The target, acylphosphatase, had the sequence: MSAKALKIVLQGRVQQVGFRYFVYRLASEIGVAGSVMNRNDGSVYIEVEGDSHLVDVFVDHCRKGPPRSQVTDCQLSDAPMQGFVGFTIR

The starting binder, a 123-residue nanobody, had the sequence: QVQLVESGGGMVQPGGSLRLSCAASGFTVSNSAMHWVRRAPGKGPEWVSTILGDGGAPYYADSVKGRFTISRDNAKNTLYLQMNSLKPEDTALYYCAKKSDGDYYGPYGLGYWGQGTQVTVSS

The site centered on target helices around E29 and V57. Binder A33 and G53 formed backbone hydrogen bonds to target E29, binder W47, L52 and Y59 surrounded target V57, and CDR3 reached target G31, D51 and G86. Numbering is sequential along each chain rather than by antibody convention, and residues are the binder's unless marked as the target's. All structures and binding outcomes here were computed, not measured.

The first variant combined L52R and G109R. L52 in CDR2 lay against target I30, V57 and H61, while G109 in CDR3 grazed target G31. Predicted affinity was far lower than for the starting design, which remained the running best. No reliable pose emerged, possibly because a long, charged side chain suited the largely nonpolar patch poorly.

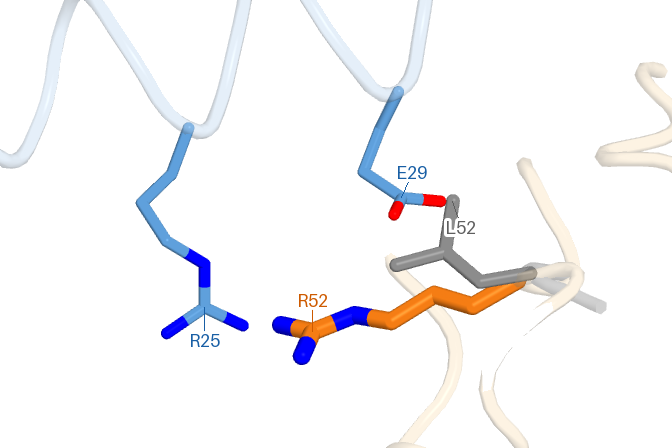
L52R with target R25 and E29, the old binder overlaid on the new pose (old side chain gray, new orange, target blue). Here and below, any dashes link polar atoms that lie close in one sampled model; the text counts only contacts that most of the models share.

S32K and L52N replaced a CDR1 serine that brushed target E29 and the same leucine. Against the running best, predicted binding was far weaker. The binder could not be placed with confidence, and polar asparagine may have been a poor substitute for leucine's hydrocarbon surface.

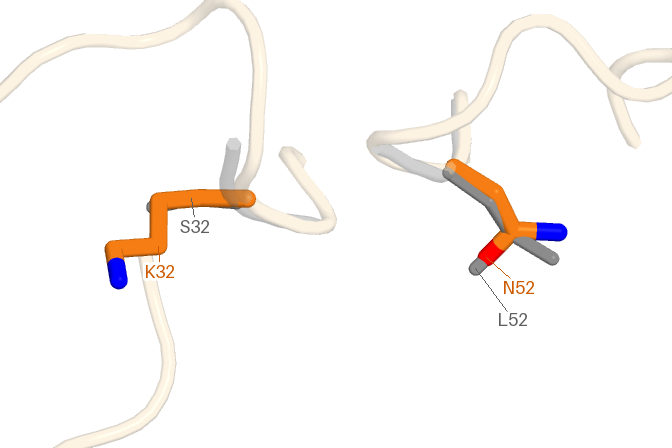
L52N and S32K in overlay, with no target residue near enough to draw.

P107D changed a CDR3 proline whose backbone hydrogen-bonded to that of target D51. In the model, the variant looked neither better nor worse than the running best and was set aside. Aspartate held no lasting contact, suggesting that the bond was dispensable.

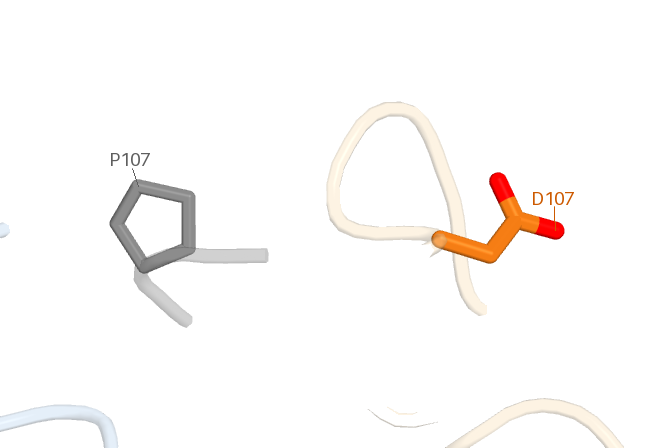
P107D in overlay, with no target residue in drawing range.

A33R replaced the CDR1 alanine nestled against target E29. The swap was predicted to be strongly unfavorable for binding, and the pose became uncertain. Although arginine can pair with glutamate, there was probably too little room for it.

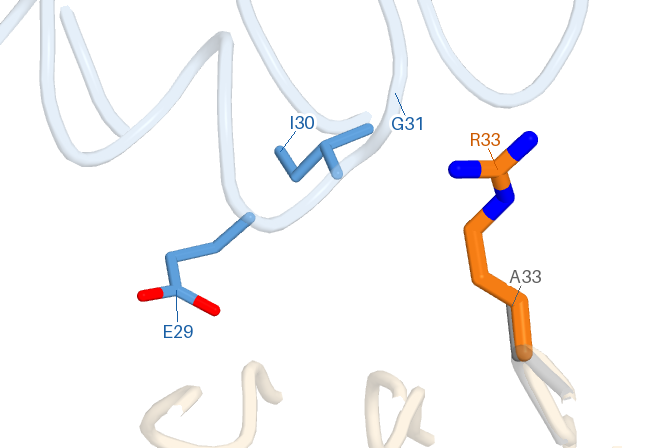
A33R in overlay, with target E29, I30 and G31.

T50P and L52I altered a CDR2 threonine that skimmed target L54 and the leucine over target I30, V57 and H61. The variant was dropped, with far worse predicted binding and no dependable pose. Proline may have distorted the strand, or isoleucine's branching may have fitted badly.

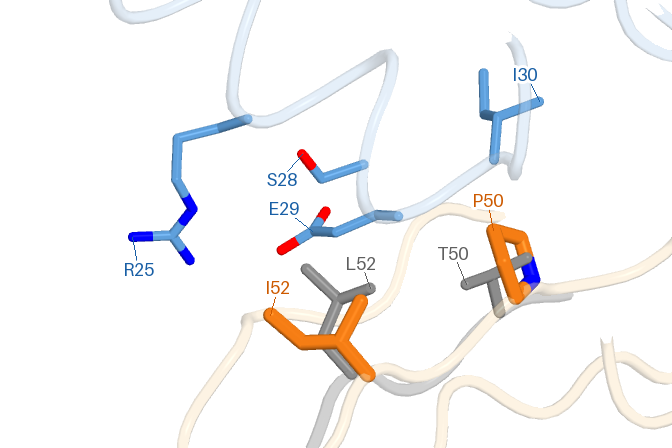
L52I and T50P in overlay, with target R25, S28, E29 and I30.

G109R was next made alone, at the glycine bordering target G31. Its computed effect was roughly affinity-neutral, and it was not kept. Arginine found no stable partner, and its tolerance here pointed to L52R as the likely problem in the first variant.

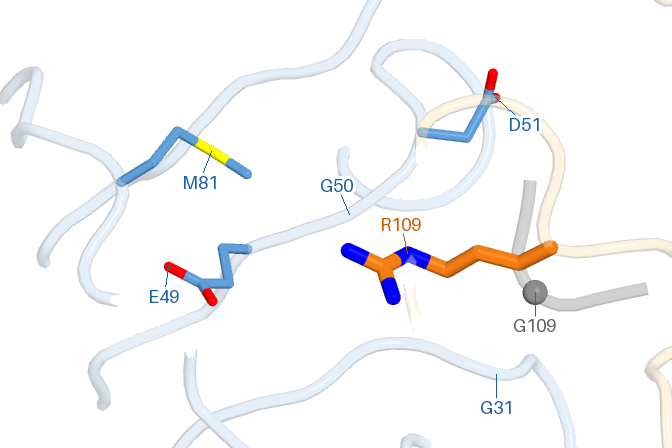
G109R with target G31, E49, G50, D51 and M81.

Y59E replaced a CDR2 tyrosine resting on target V57 and D60. Predicted affinity was lower than that of the running best. The pose was unresolved, but trading an aromatic ring for a negative charge near target D60 plausibly hurt.

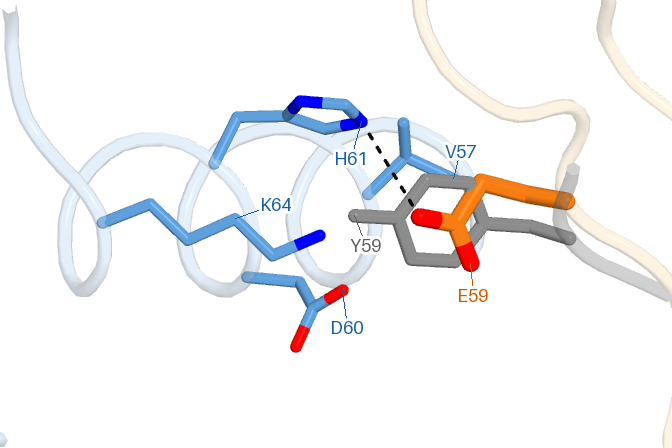
Y59E with target V57, D60, H61 and K64.

L52F and P107D changed the leucine facing target I30, V57 and H61 and the proline bonded to target D51. Relative to the running best, modelled binding was far weaker, with no trustworthy pose. Because P107D alone had been neutral, the bulkier phenylalanine was the likelier cause.

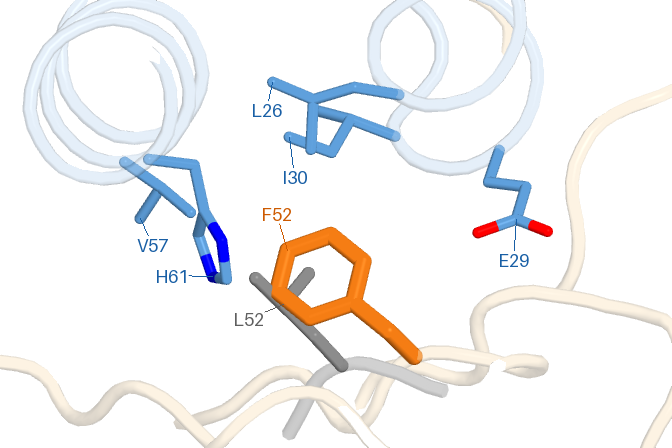
L52F with target L26, E29, I30, V57 and H61.

S32K and D103F replaced the serine beside target E29 and a CDR3 aspartate backbone-bonded to target G86. The variant looked about equal to the running best in the prediction and was not adopted. K32 still only brushed target E29, while F103 leaned on target V85, perhaps offsetting the lost bond. Tolerance of S32K implicated L52N in the second variant.

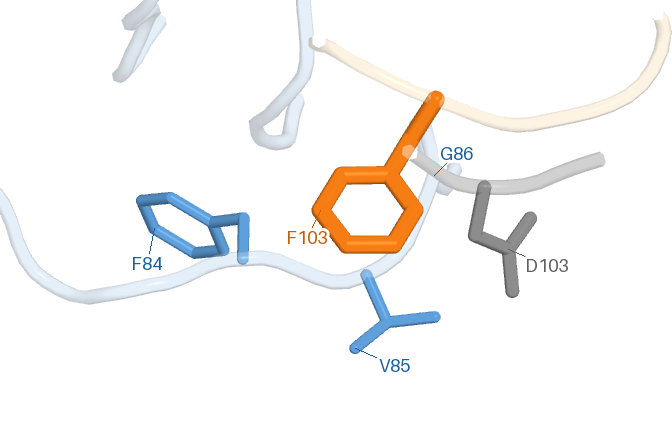
D103F in overlay, with target F84, V85 and G86.

Y105G removed a CDR3 ring that covered target G31, A33 and G86. The swap was predicted to be about neutral for binding, and tyrosine stayed. Glycine made no persistent contact, but neighboring Y104 settled against target S28, G31 and V32, apparently compensating.

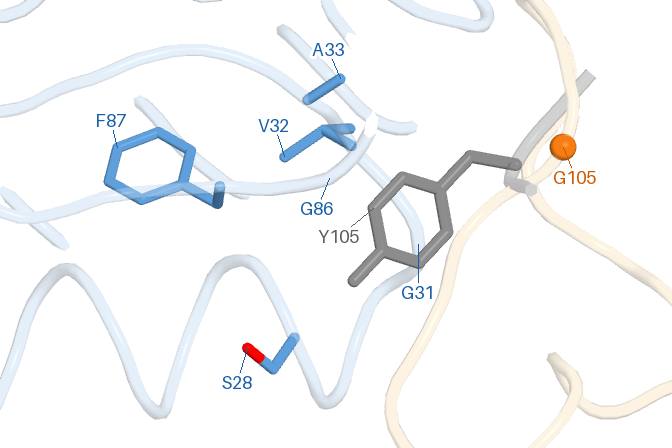
Y105G with target S28, G31, V32, A33, G86 and F87.

H35L and Y108F changed a CDR1 histidine lightly touching target I30 and L54 and a CDR3 tyrosine against target S2. The variant was discarded, as it was expected to bind far worse. No clear pose remained to explain the loss, which could not be assigned to either swap.

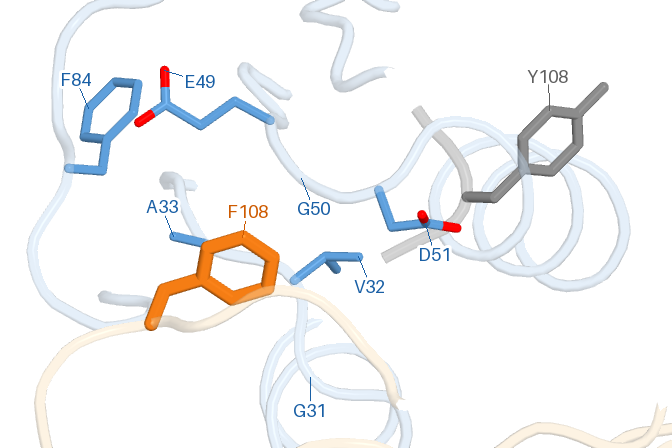
Y108F in overlay, with target G31, V32, A33, E49, G50, D51 and F84.

D54G removed a CDR2 aspartate hydrogen-bonded to target H61. The prediction classed it as about affinity-neutral, and it was not retained. Glycine had no regular partner, while framework P45 gained a backbone bond to target M1. The aspartate's bond seemed inessential.

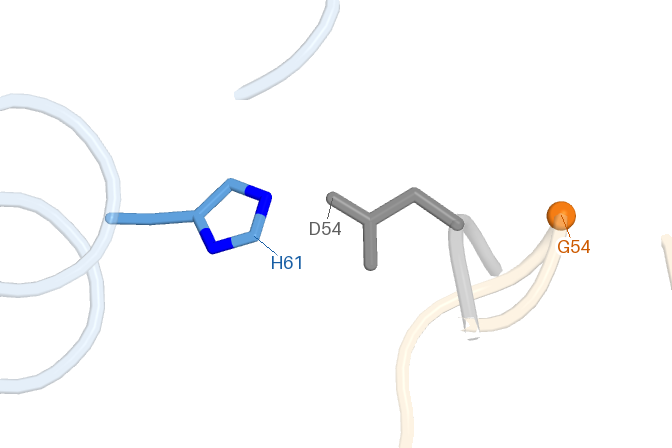
D54G with target H61.

G55D changed the adjacent glycine, which had no consistent target contact. Predicted affinity was higher, and this variant became the running best. D55 lightly touched target H61, and Y105 lost its contact with target G31. These contacts hardly explained the gain, although attraction to nearby target K64 may have contributed.

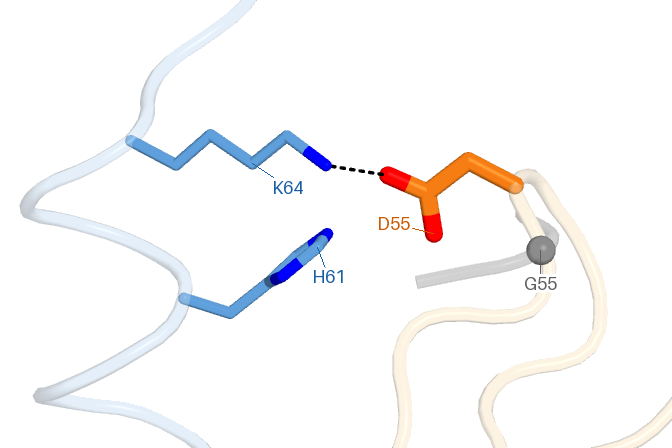
G55D with target H61 and K64.

A33V and Y108R replaced the alanine bonded to target E29 and a tyrosine now lying against target M1 and D51. Compared with the running best, predicted binding was weaker. V33 still touched target E29, but the backbone bonds from positions 33 and 53 disappeared, and R108 held no steady contact. Valine may have displaced the glutamate, though neither swap was isolated.

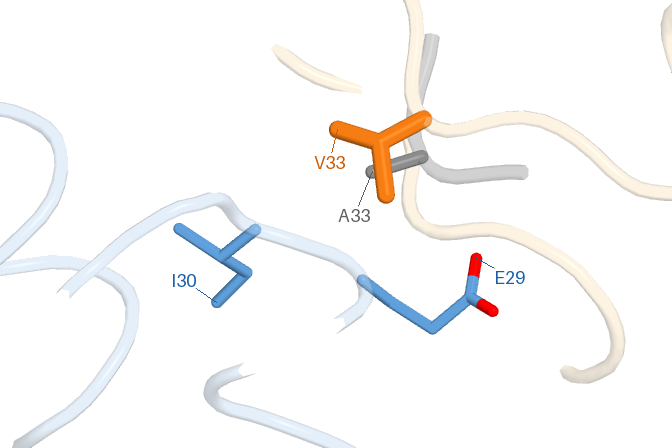
A33V with target E29 and I30.

G53K and D55E altered the CDR2 glycine bonded to target E29 and the aspartate near target H61. In the model, this looked like a worse binder than the running best. K53 kept the backbone bond and lay against target E29, whereas E55 lost touch with the target. Either the loss of glycine's flexibility or the longer acid could have been responsible.

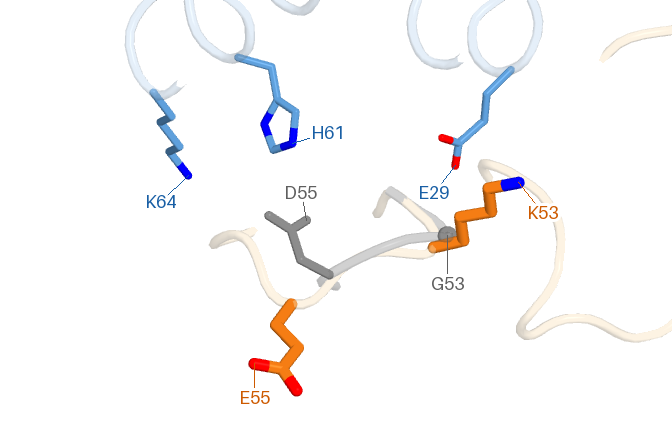
G53K and D55E with target E29, H61 and K64.

P107A and G109P moved a proline along CDR3, between positions that then lacked stable target contacts. The pair was predicted to be favorable for binding and was carried forward. P109 sat against target G31, and A107 grazed target G50. H35 gained contact with target L54, D103 with target V85, and the D54 backbone bonded to target E29, while Y59 left target D60. The relocated proline may have held the loop in a better-fitting shape.

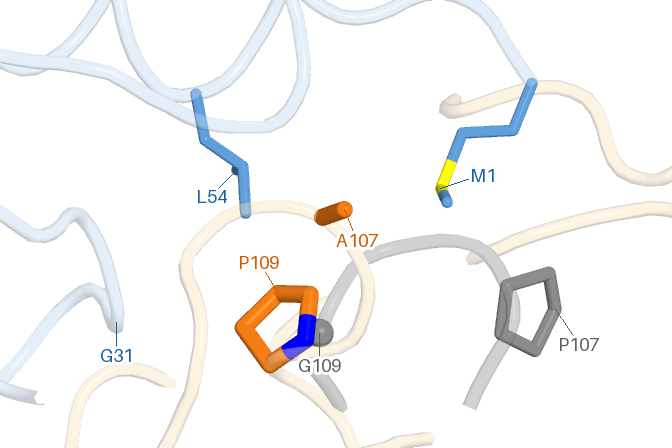
P107A and G109P in overlay, with target M1, G31 and L54.

S32H and Y104N replaced the serine brushing target E29 and a CDR3 tyrosine that hydrogen-bonded to the backbones of target A27, V32 and G86 and lay across target G31 to A33. The variant was kept as the running best, with better predicted binding. H32 remained peripheral and N104 only skimmed target G31, but Y105 now lay against and hydrogen-bonded to target S28. Y59 regained target D60, while H35, L52 and D54 lost their links to target L54, I30 and E29, respectively. A smaller residue at 104 may have made room for Y105, although the swaps were not tested separately.

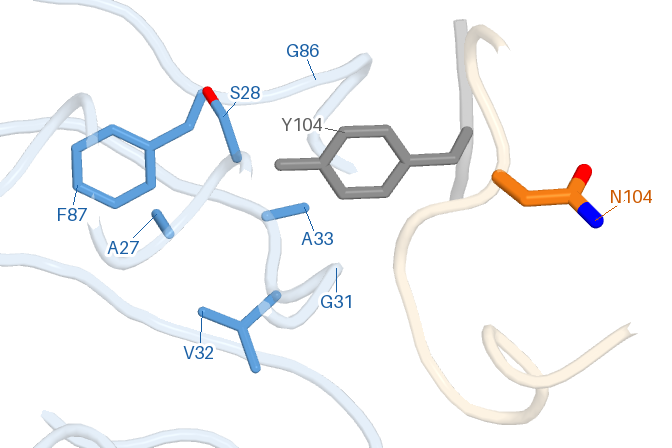
Y104N with target A27, S28, G31, V32, A33, G86 and F87.

A107P and P109G restored the original residues where alanine grazed target A3, G50 and D51 and proline rested on target G31 and L54. The pair was computed to be strongly affinity-reducing. P107 only brushed target D51, G109 had no lasting contact, and Y105 lost its hold on target S28 and G31. This suggested that the loop's shape helped position the tyrosine.

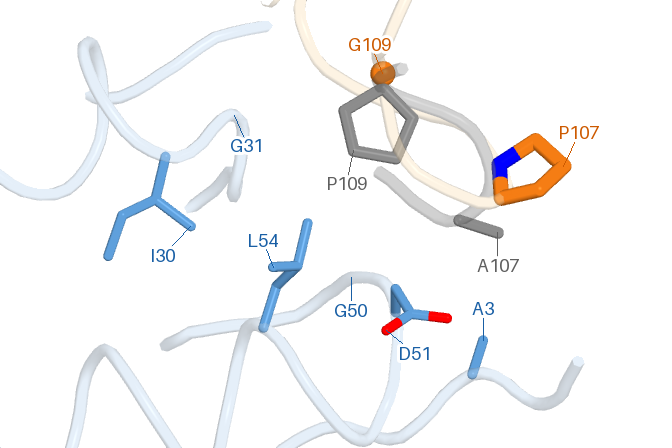
A107P and P109G with target A3, I30, G31, G50, D51 and L54.

D55G and P109G removed the aspartate bordering target H61 and K64 and the proline on target G31 and L54. Predicted affinity was far below that of the running best. G55 held no contact, G109 merely grazed target G31, Y105 left target S28, and G106 lost its backbone bond to target G31. Renewed contacts of L52, D54 and K99 with target I30, H61 and S28, respectively, apparently did not compensate. P109G was common to both reversions, implicating the proline without isolating it.

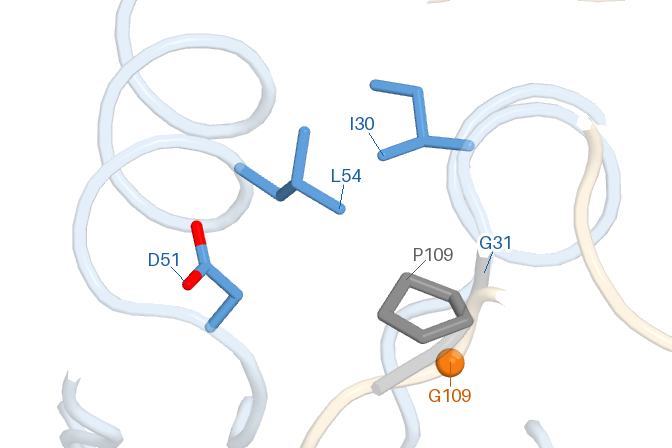
P109G with target I30, G31, D51 and L54.

The best design overall carried S32H, G55D, Y104N, P107A and G109P, and was predicted to bind far better than the start, with a confidently modelled interface. Its sequence was: QVQLVESGGGMVQPGGSLRLSCAASGFTVSNHAMHWVRRAPGKGPEWVSTILGDDGAPYYADSVKGRFTISRDNAKNTLYLQMNSLKPEDTALYYCAKKSDGDNYGAYPLGYWGQGTQVTVSS

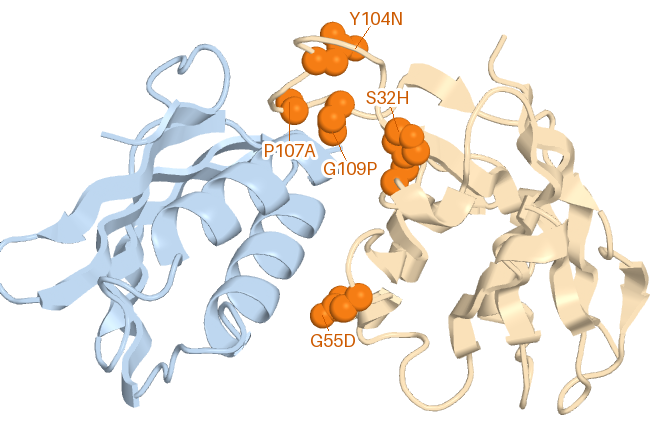
The final complex, with the target pale blue, the binder pale orange and the side chains changed from the start as orange spheres.

The predictions favored small residues at binder positions 33 and 53, where alanine and glycine offered their backbones to target E29. They also favored nonpolar cover for the target helices, with W47 on target H53 and V57, L52 on target L26 and H61, and Y59 on target V57, D60 and H61. Aspartate was preferred to glycine at 55, near target H61 and K64. In CDR3, the favored arrangement paired A107 with P109 against target G31 and L54, bonded the G106 backbone to target G31 and D51, and laid Y105 across target S28, G31 to A33 and G86, with N104 and H32 favored as a pair.

The predictions argued against enlarging A33, putting an acid at 59, or undoing the CDR3 proline shift, and against the combinations H35L with Y108F and G53K with D55E. Every variant that replaced L52, even with another hydrophobic residue, fared far worse. Each carried a second swap, but together they suggested that this site favored leucine's shape as well as its nonpolar character.